# Side-chain substitutions in a minibinder against an Acinetobacter DUF6527 protein

The starting design is a 93-residue minibinder that lays two helices and the loop after them against a DUF6527 family protein from Acinetobacter. All structures and outcomes here come from computational prediction, not from experiment.

Target sequence, possibly a single domain of the protein: MKVQDFDGWYEHKCPGCNELHFIAVDEPFENGQQWTFNRDVNKPTFSPSINIVGKCHYFIKDGFIQYCSDSKHELAGQTIELPDMG

Starting design: NSIEIILNVDNLIIIVIIYEENGEIVVEIYVEEDGKELRRVSYNEFLEILRKRKGLTPEQRKQIKKLLEIIMRAMGWLNPFLGDIFDFEIRIV

On the binder's first helix, Asn44 and Leu47 meet a target strand carrying Glu19, Leu20 and Phe22, while Arg51 reaches target Gln4 and Glu11. The second helix covers target Phe6, Trp9 and Phe22, with Lys65 and Arg73 forming salt bridges to target Asp7 and Glu30. In the following loop, Trp77 rests against target Ile52 and Lys55. This design is the first running best.

## 1. Met72 to Leu

With Met72 to Leu in place, predicted binding falls. Met72, on the second helix, lies against target Trp9, whereas the variant has no reliably placed complex. Flexible methionine may fit the aromatic surface better than branched leucine, although there are no new contacts to confirm this. Met72 stays.

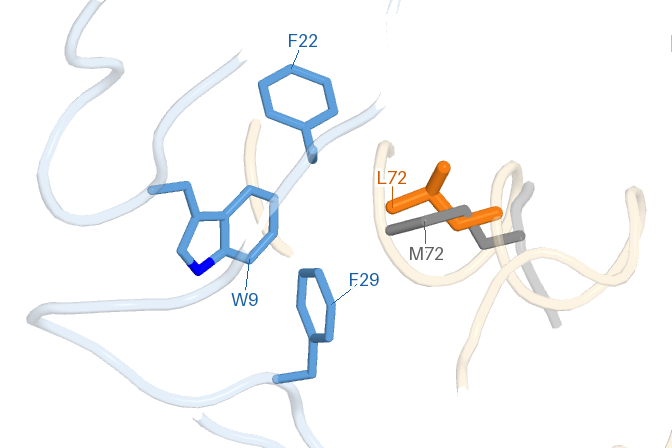
Met72 to Leu near target Trp9, Phe22 and Phe29, with the old side chain gray, the new one orange and target residues blue. Here and below, any dashes link polar atoms that lie close in one sampled model; a bond that most other predictions lack is treated as absent in the text.

## 2. Leu47 to Arg, Ile64 to Leu and Arg73 to Gln

Within the binder, these substitutions leave predicted affinity about the same. Arg47, on the first helix, keeps leucine's contacts with target Leu20 and Phe22 and adds a salt bridge to target Glu11. On the second helix, Leu64 only grazes target Phe6, against which isoleucine packed, and Gln73 gives up the salt bridge to target Glu30. Gains and losses may cancel. The starting design remains the running best.

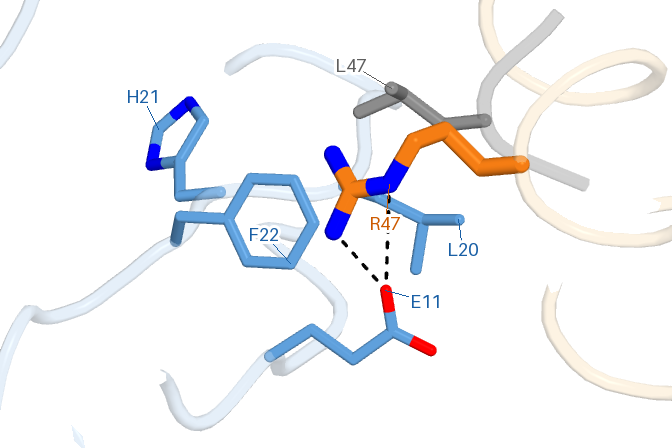
Leu47 to Arg, with target Glu11, Leu20 and Phe22.

## 3. Glu69 to Gln

The Glu69 to Gln variant, set against the running best, is predicted to be a stronger binder. Glu69, on the second helix, hydrogen bonds to the backbone of target Glu30 but sits close to that residue's negative charge. Glutamine keeps the bond and the contact with target Trp9, loses contact with target Phe29, and carries no charge, so relief of repulsion is the likely benefit. The binder also shifts, bringing Leu50 and Leu68 onto target Phe6 and pairing Arg51 with target Glu11. Gln69 is carried forward.

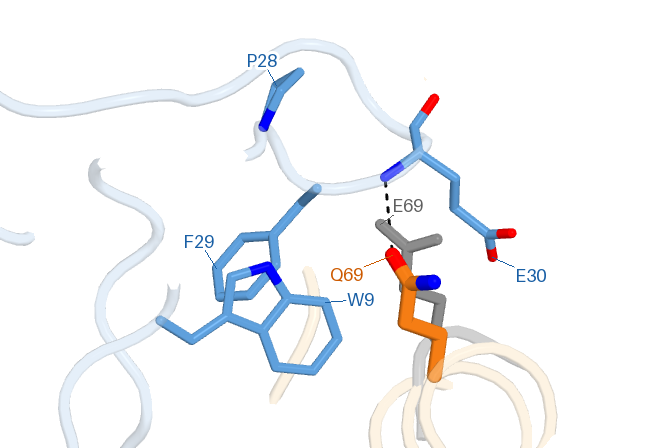
Glu69 to Gln, with target Trp9, Phe29 and Glu30.

## 4. Arg51 to Lys, Lys65 to Asn and Arg73 to Asn

Consider these substitutions, which together greatly worsen predicted binding. In the running best, Arg51 forms a salt bridge with target Glu11, Lys65 with target Asp7 and Glu27, and Arg73 with target Glu30. The variant cannot be positioned on the target with confidence. Removing two positive charges and shortening a third side chain plausibly weakens the match to this acidic surface, but no single substitution can be blamed. None is kept.

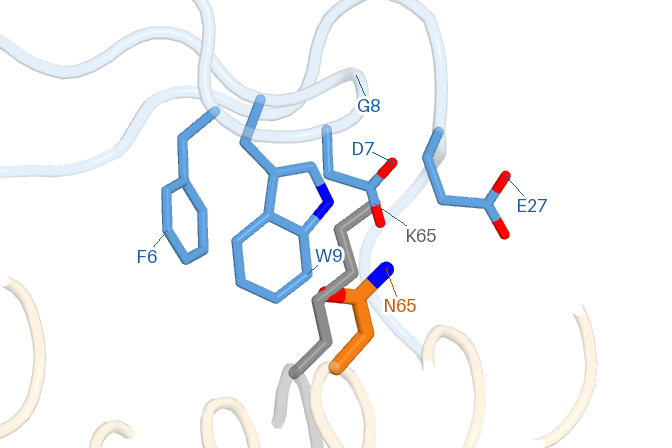
Lys65 to Asn, with target Asp7, Trp9 and Glu27.

## 5. Leu47 to Val

With Leu47 to Val in place, computed binding rises. Leucine touches target Glu11, Leu20 and Phe22, while valine retains only the hydrophobic partners, Leu20 and Phe22. Arg51 also gains contact with target Phe6. The shorter side chain may let the first helix settle without pressing a nonpolar group against a carboxylate. Val47 joins the running best.

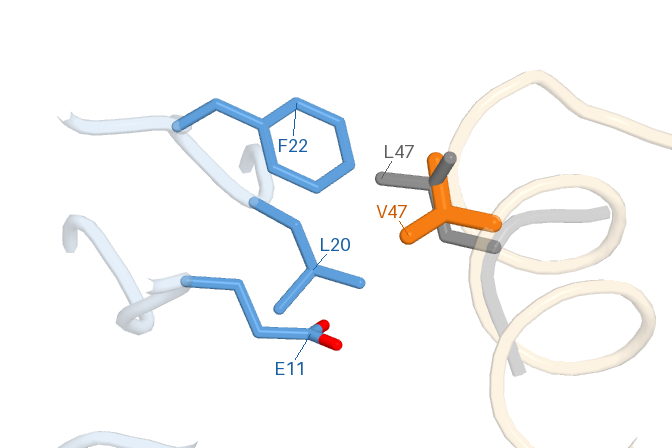
Leu47 to Val, with target Glu11, Leu20 and Phe22.

## 6. Asn44 to Lys, Leu68 to Tyr and Asn79 to Ser

Within the binder, this combination sharply decreases expected affinity. Asn44 hydrogen bonds to the target backbone at Asn18 and Leu20, whereas lysine bonds to Asn18 but loses Leu20. Tyr68 keeps leucine's contacts with target Trp9 and Phe22 but not Phe6. In the loop, Ser79 loses asparagine's hydrogen bonds around target Asn31, Gln33, Asn51 and Val53. The binder shifts, and Leu50 and Arg51 also leave target Phe6. The cause may lie at any of these sites, and the variant is dropped.

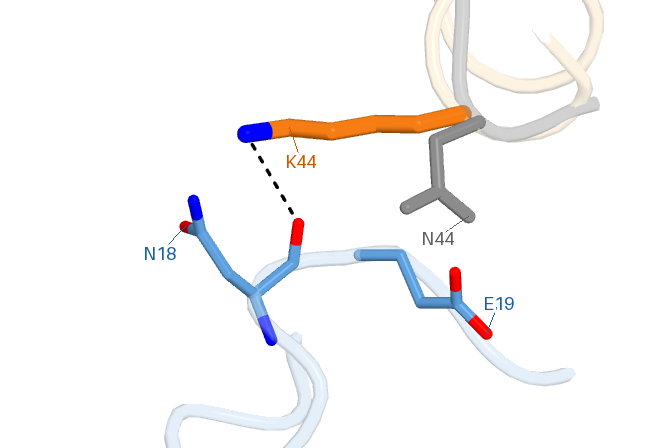
Asn44 to Lys near target Asn18 and Glu19, with the old binder laid onto the new pose.

## 7. Trp77 to Thr

The Trp77 to Thr variant, set against the running best, is predicted to be a roughly equivalent binder. The loop tryptophan spans target Cys17, Glu19, Ile52 and Lys55, while threonine reaches only Lys55. That so much contact can go with little effect suggests that this patch contributes less than its size implies. Trp77 is retained.

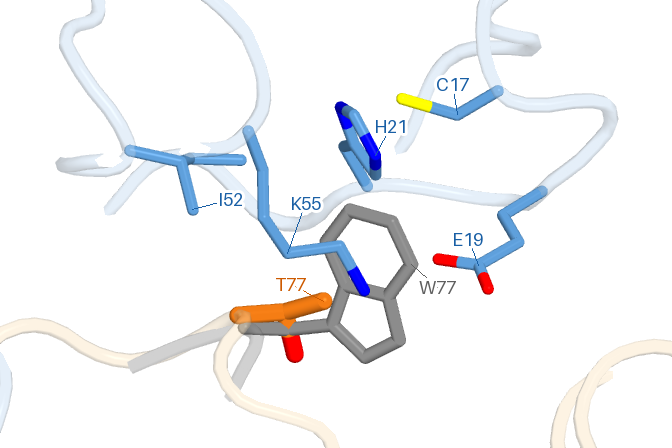
Trp77 to Thr, with target Cys17, Glu19, Ile52 and Lys55.

## 8. Arg61 to Tyr

Consider Arg61 to Tyr, which tends to leave modelled binding alone. Arg61, on the second helix, forms a salt bridge with target Asp7. Tyrosine trades this for packing against target Phe6 and Asp7. The new packing may compensate, or the bridge may matter little because Lys65 also pairs with that aspartate. The running best is unchanged.

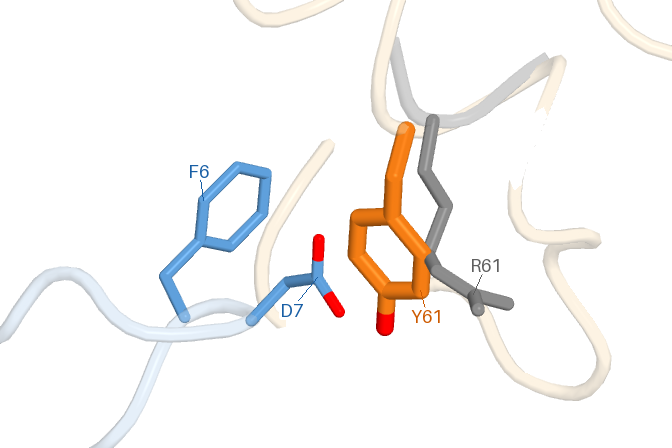
Arg61 to Tyr, with target Phe6 and Asp7.

## 9. Val47 to Phe

With Val47 to Phe in place, predicted binding falls steeply. Both side chains touch target Leu20 and Phe22, so their own contacts do not explain the difference. Nearby, Asn44 loses contact with target Glu19, and Arg51 leaves target Phe6 while gaining a hydrogen bond to target Gln4. A rigid ring may crowd a site that leucine and flexible arginine could adapt to. Val47 stays.

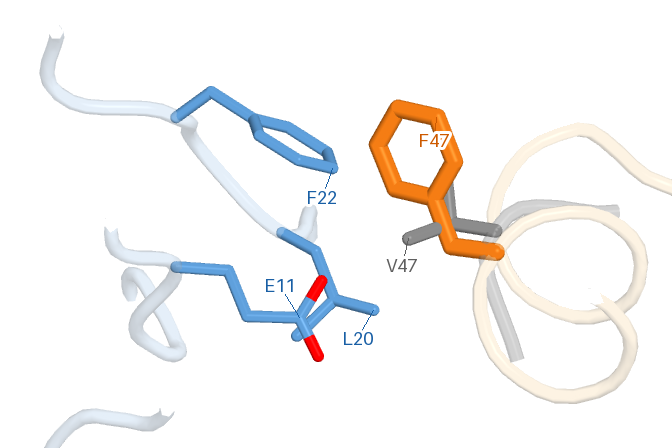
Val47 to Phe, with target Glu11, Leu20 and Phe22.

## 10. Leu68 to Ile, Met75 to Val and Trp77 to Phe

Within the binder, these substitutions decrease computed affinity. Ile68 still meets target Phe6, Trp9 and Phe22, and Val75 keeps the backbone hydrogen bond to target Lys55. Phe77 exchanges target Cys17 for His21, and Asn79 loses its bond to target Gln33. These small differences do not clearly account for the result. Isoleucine and valine branch next to the backbone and suit helices less well, which could matter at positions 68 and 75. The variant is set aside.

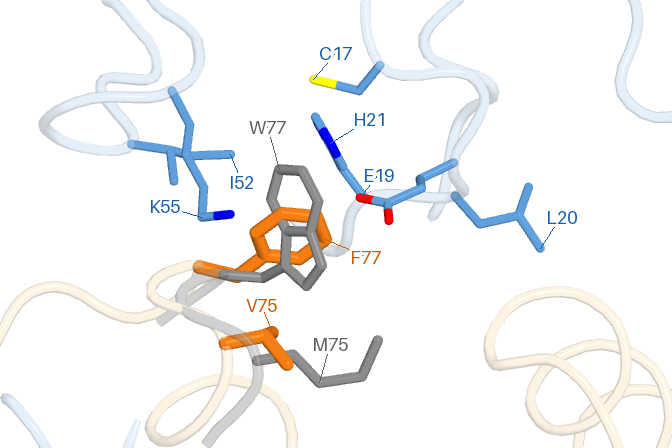
Trp77 to Phe and Met75 to Val, with target Glu19, His21, Ile52 and Lys55.

## 11. Leu50 to Asn

The Leu50 to Asn variant is expected to bind about as well as the running best. Both residues contact target Phe6 from the first helix. Tolerance of a polar amide suggests that this contact does not depend on deep hydrophobic burial. Leu50 is retained.

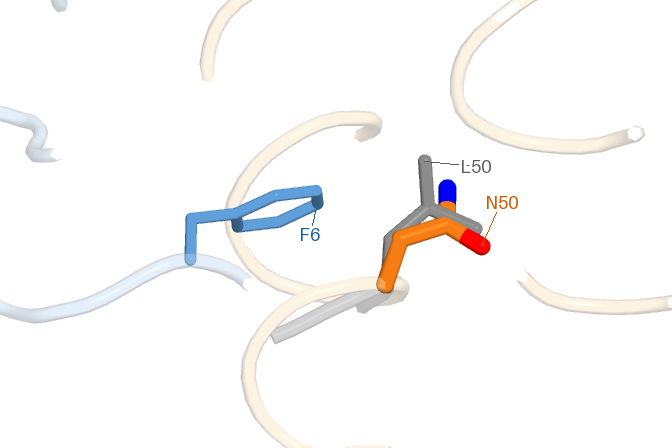
Leu50 to Asn, with target Phe6.

## 12. Tyr43 to Trp

Consider Tyr43 to Trp, which improves predicted binding. Tyrosine, on the first helix, only brushes target Glu19, Leu20 and Phe22. Tryptophan hydrogen bonds to the backbone of target Leu20 and rests against target Phe22. Its indole offers both an NH donor and a broad nonpolar face, which probably suits this strand and outweighs a few contacts lost around binder residues 75 to 79. Trp43 is carried forward.

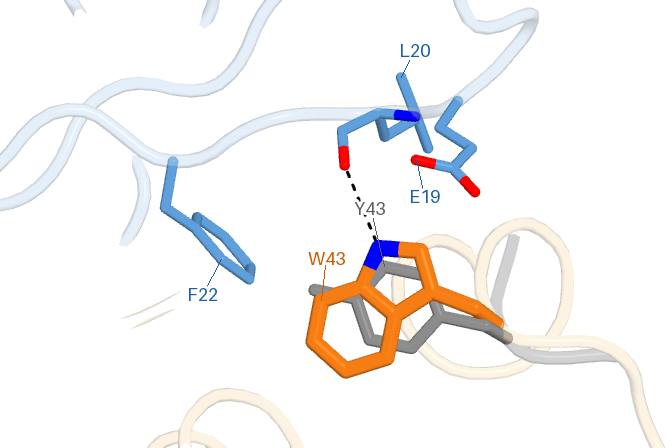
Tyr43 to Trp, with target Glu19, Leu20 and Phe22.

## 13. Asn79 to Asp

With Asn79 to Asp in place, modelled binding stays about level. At this stage, Asn79 holds only a hydrogen bond from its backbone to target Asn31. Aspartate loses it and makes a glancing contact with target Val53, suggesting that the bond adds little. The running best keeps Asn79.

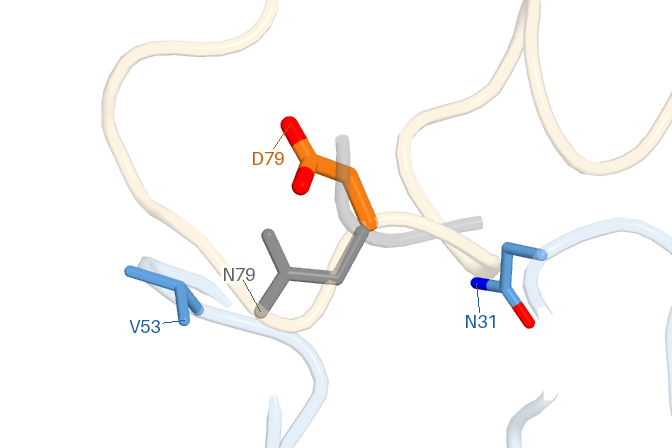
Asn79 to Asp, with target Asn31 and Val53.

## 14. Leu50 to Asp, Lys65 to Tyr and Leu82 to Met

Within the binder, this combination greatly decreases predicted affinity. Asp50 still touches target Phe6 but brings negative charge toward an acidic surface. Tyr65 keeps contact with target Trp9 while losing lysine's salt bridges to target Asp7 and Glu27 and its hydrogen bond to the Asp7 backbone. In the loop, Met82 loses leucine's contacts with target Asn31 and Gln33. As in design 4, loss of Lys65 is a plausible cause, but it is not isolated. None of these is kept.

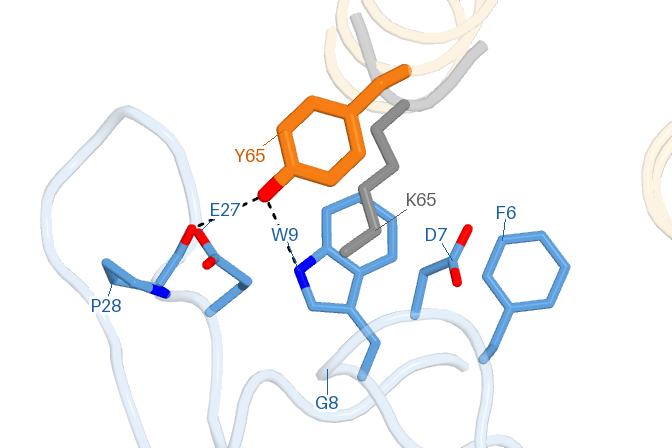
Lys65 to Tyr, with target Asp7, Trp9 and Glu27.

## 15. Asn8 to Thr, Met75 to Arg and Asn79 to Asp

This variant, set against the running best, is predicted to be a stronger binder. Position 8, on the binder's first strand, makes no lasting target contact as either residue. Met75 has none at this stage either, but Arg75 forms a salt bridge with target Glu19, and Trp77 gains contact with target His21. Asp79 loses the backbone bond to target Asn31. Since Asp79 alone was neutral in design 13, the new salt bridge is the likeliest explanation, though an effect of Thr8 cannot be excluded. All three are carried forward.

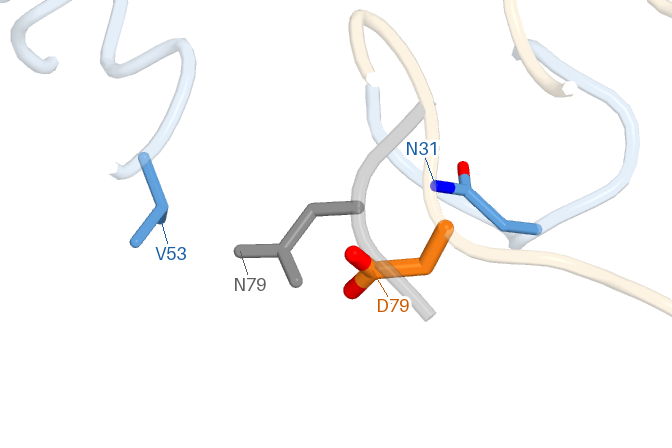
Asn79 to Asp, with target Asn31 and Val53.

## 16. Arg51 to Leu, Asp79 to Gln and Asp84 to Arg

Consider these substitutions, which together worsen expected binding. Leu51 keeps arginine's contacts with target Gln4, Phe6 and Glu11 but cannot form the Glu11 salt bridge. Leu50 and Leu68 lose contact with target Phe6, while Ile64 gains it. Gln79 restores the backbone bond to target Asn31, and loop position 84 has no persistent target contact before or after. The lost bridge may be responsible, but it is not tested alone. The running best stands.

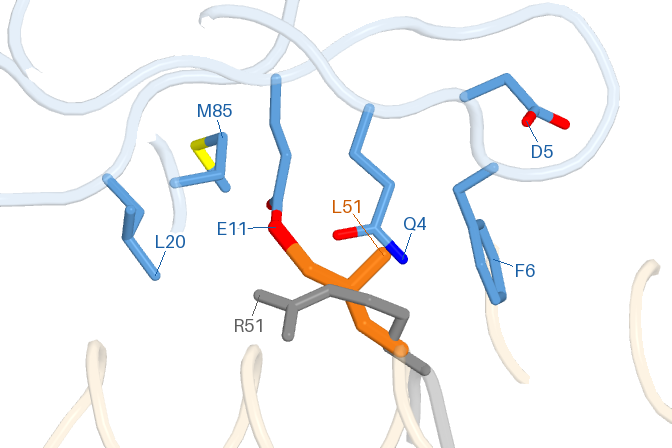
Arg51 to Leu, with target Gln4, Phe6 and Glu11.

## The overall best design

Design 15 is the overall best, with a confidently modelled interface and far better predicted binding than the start. It carries Asn8 to Thr, Tyr43 to Trp, Leu47 to Val, Glu69 to Gln, Met75 to Arg and Asn79 to Asp.

Final sequence: NSIEIILTVDNLIIIVIIYEENGEIVVEIYVEEDGKELRRVSWNEFVEILRKRKGLTPEQRKQIKKLLQIIMRARGWLDPFLGDIFDFEIRIV

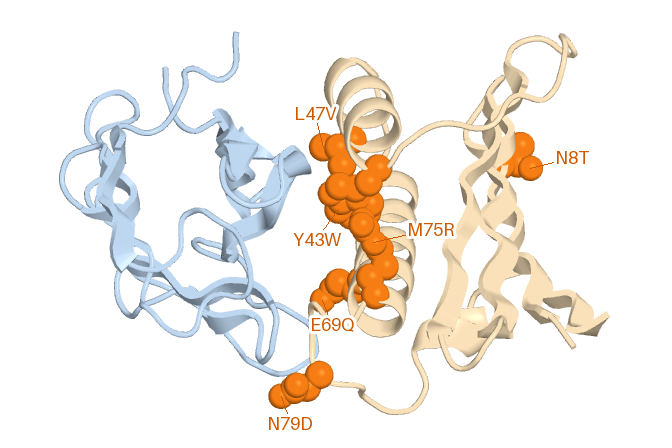
The final complex, with the target pale blue, the binder pale orange and side chains that differ from the start as orange spheres.

## What this target wants from a binder

The predictions favor well-fitted nonpolar side chains over target Phe6, Trp9, Leu20 and Phe22. In the binder, this means a small valine at position 47, a flexible methionine at 72 and a tryptophan at 43 that also bonds to the target backbone. Leu68 and the backbone-binding Asn44 complete this region, though both were changed only in combinations.

Around that patch, the predictions favor positive or neutral residues facing the target's acids. Neutral Gln69 beside target Glu30 has direct support. Grouped substitutions point to Lys65 for target Asp7 and Glu27, Arg51 for target Glu11 and Arg75 for target Glu19. Arg73 pairs with target Glu30 but was replaced without net cost in one combination.

Binder positions 50, 61, 77 and 79 each tolerate the single substitution tried there. The predictions argue against phenylalanine at 47, leucine at 72, a negative charge at 69 and combinations that strip positive charge from the helices.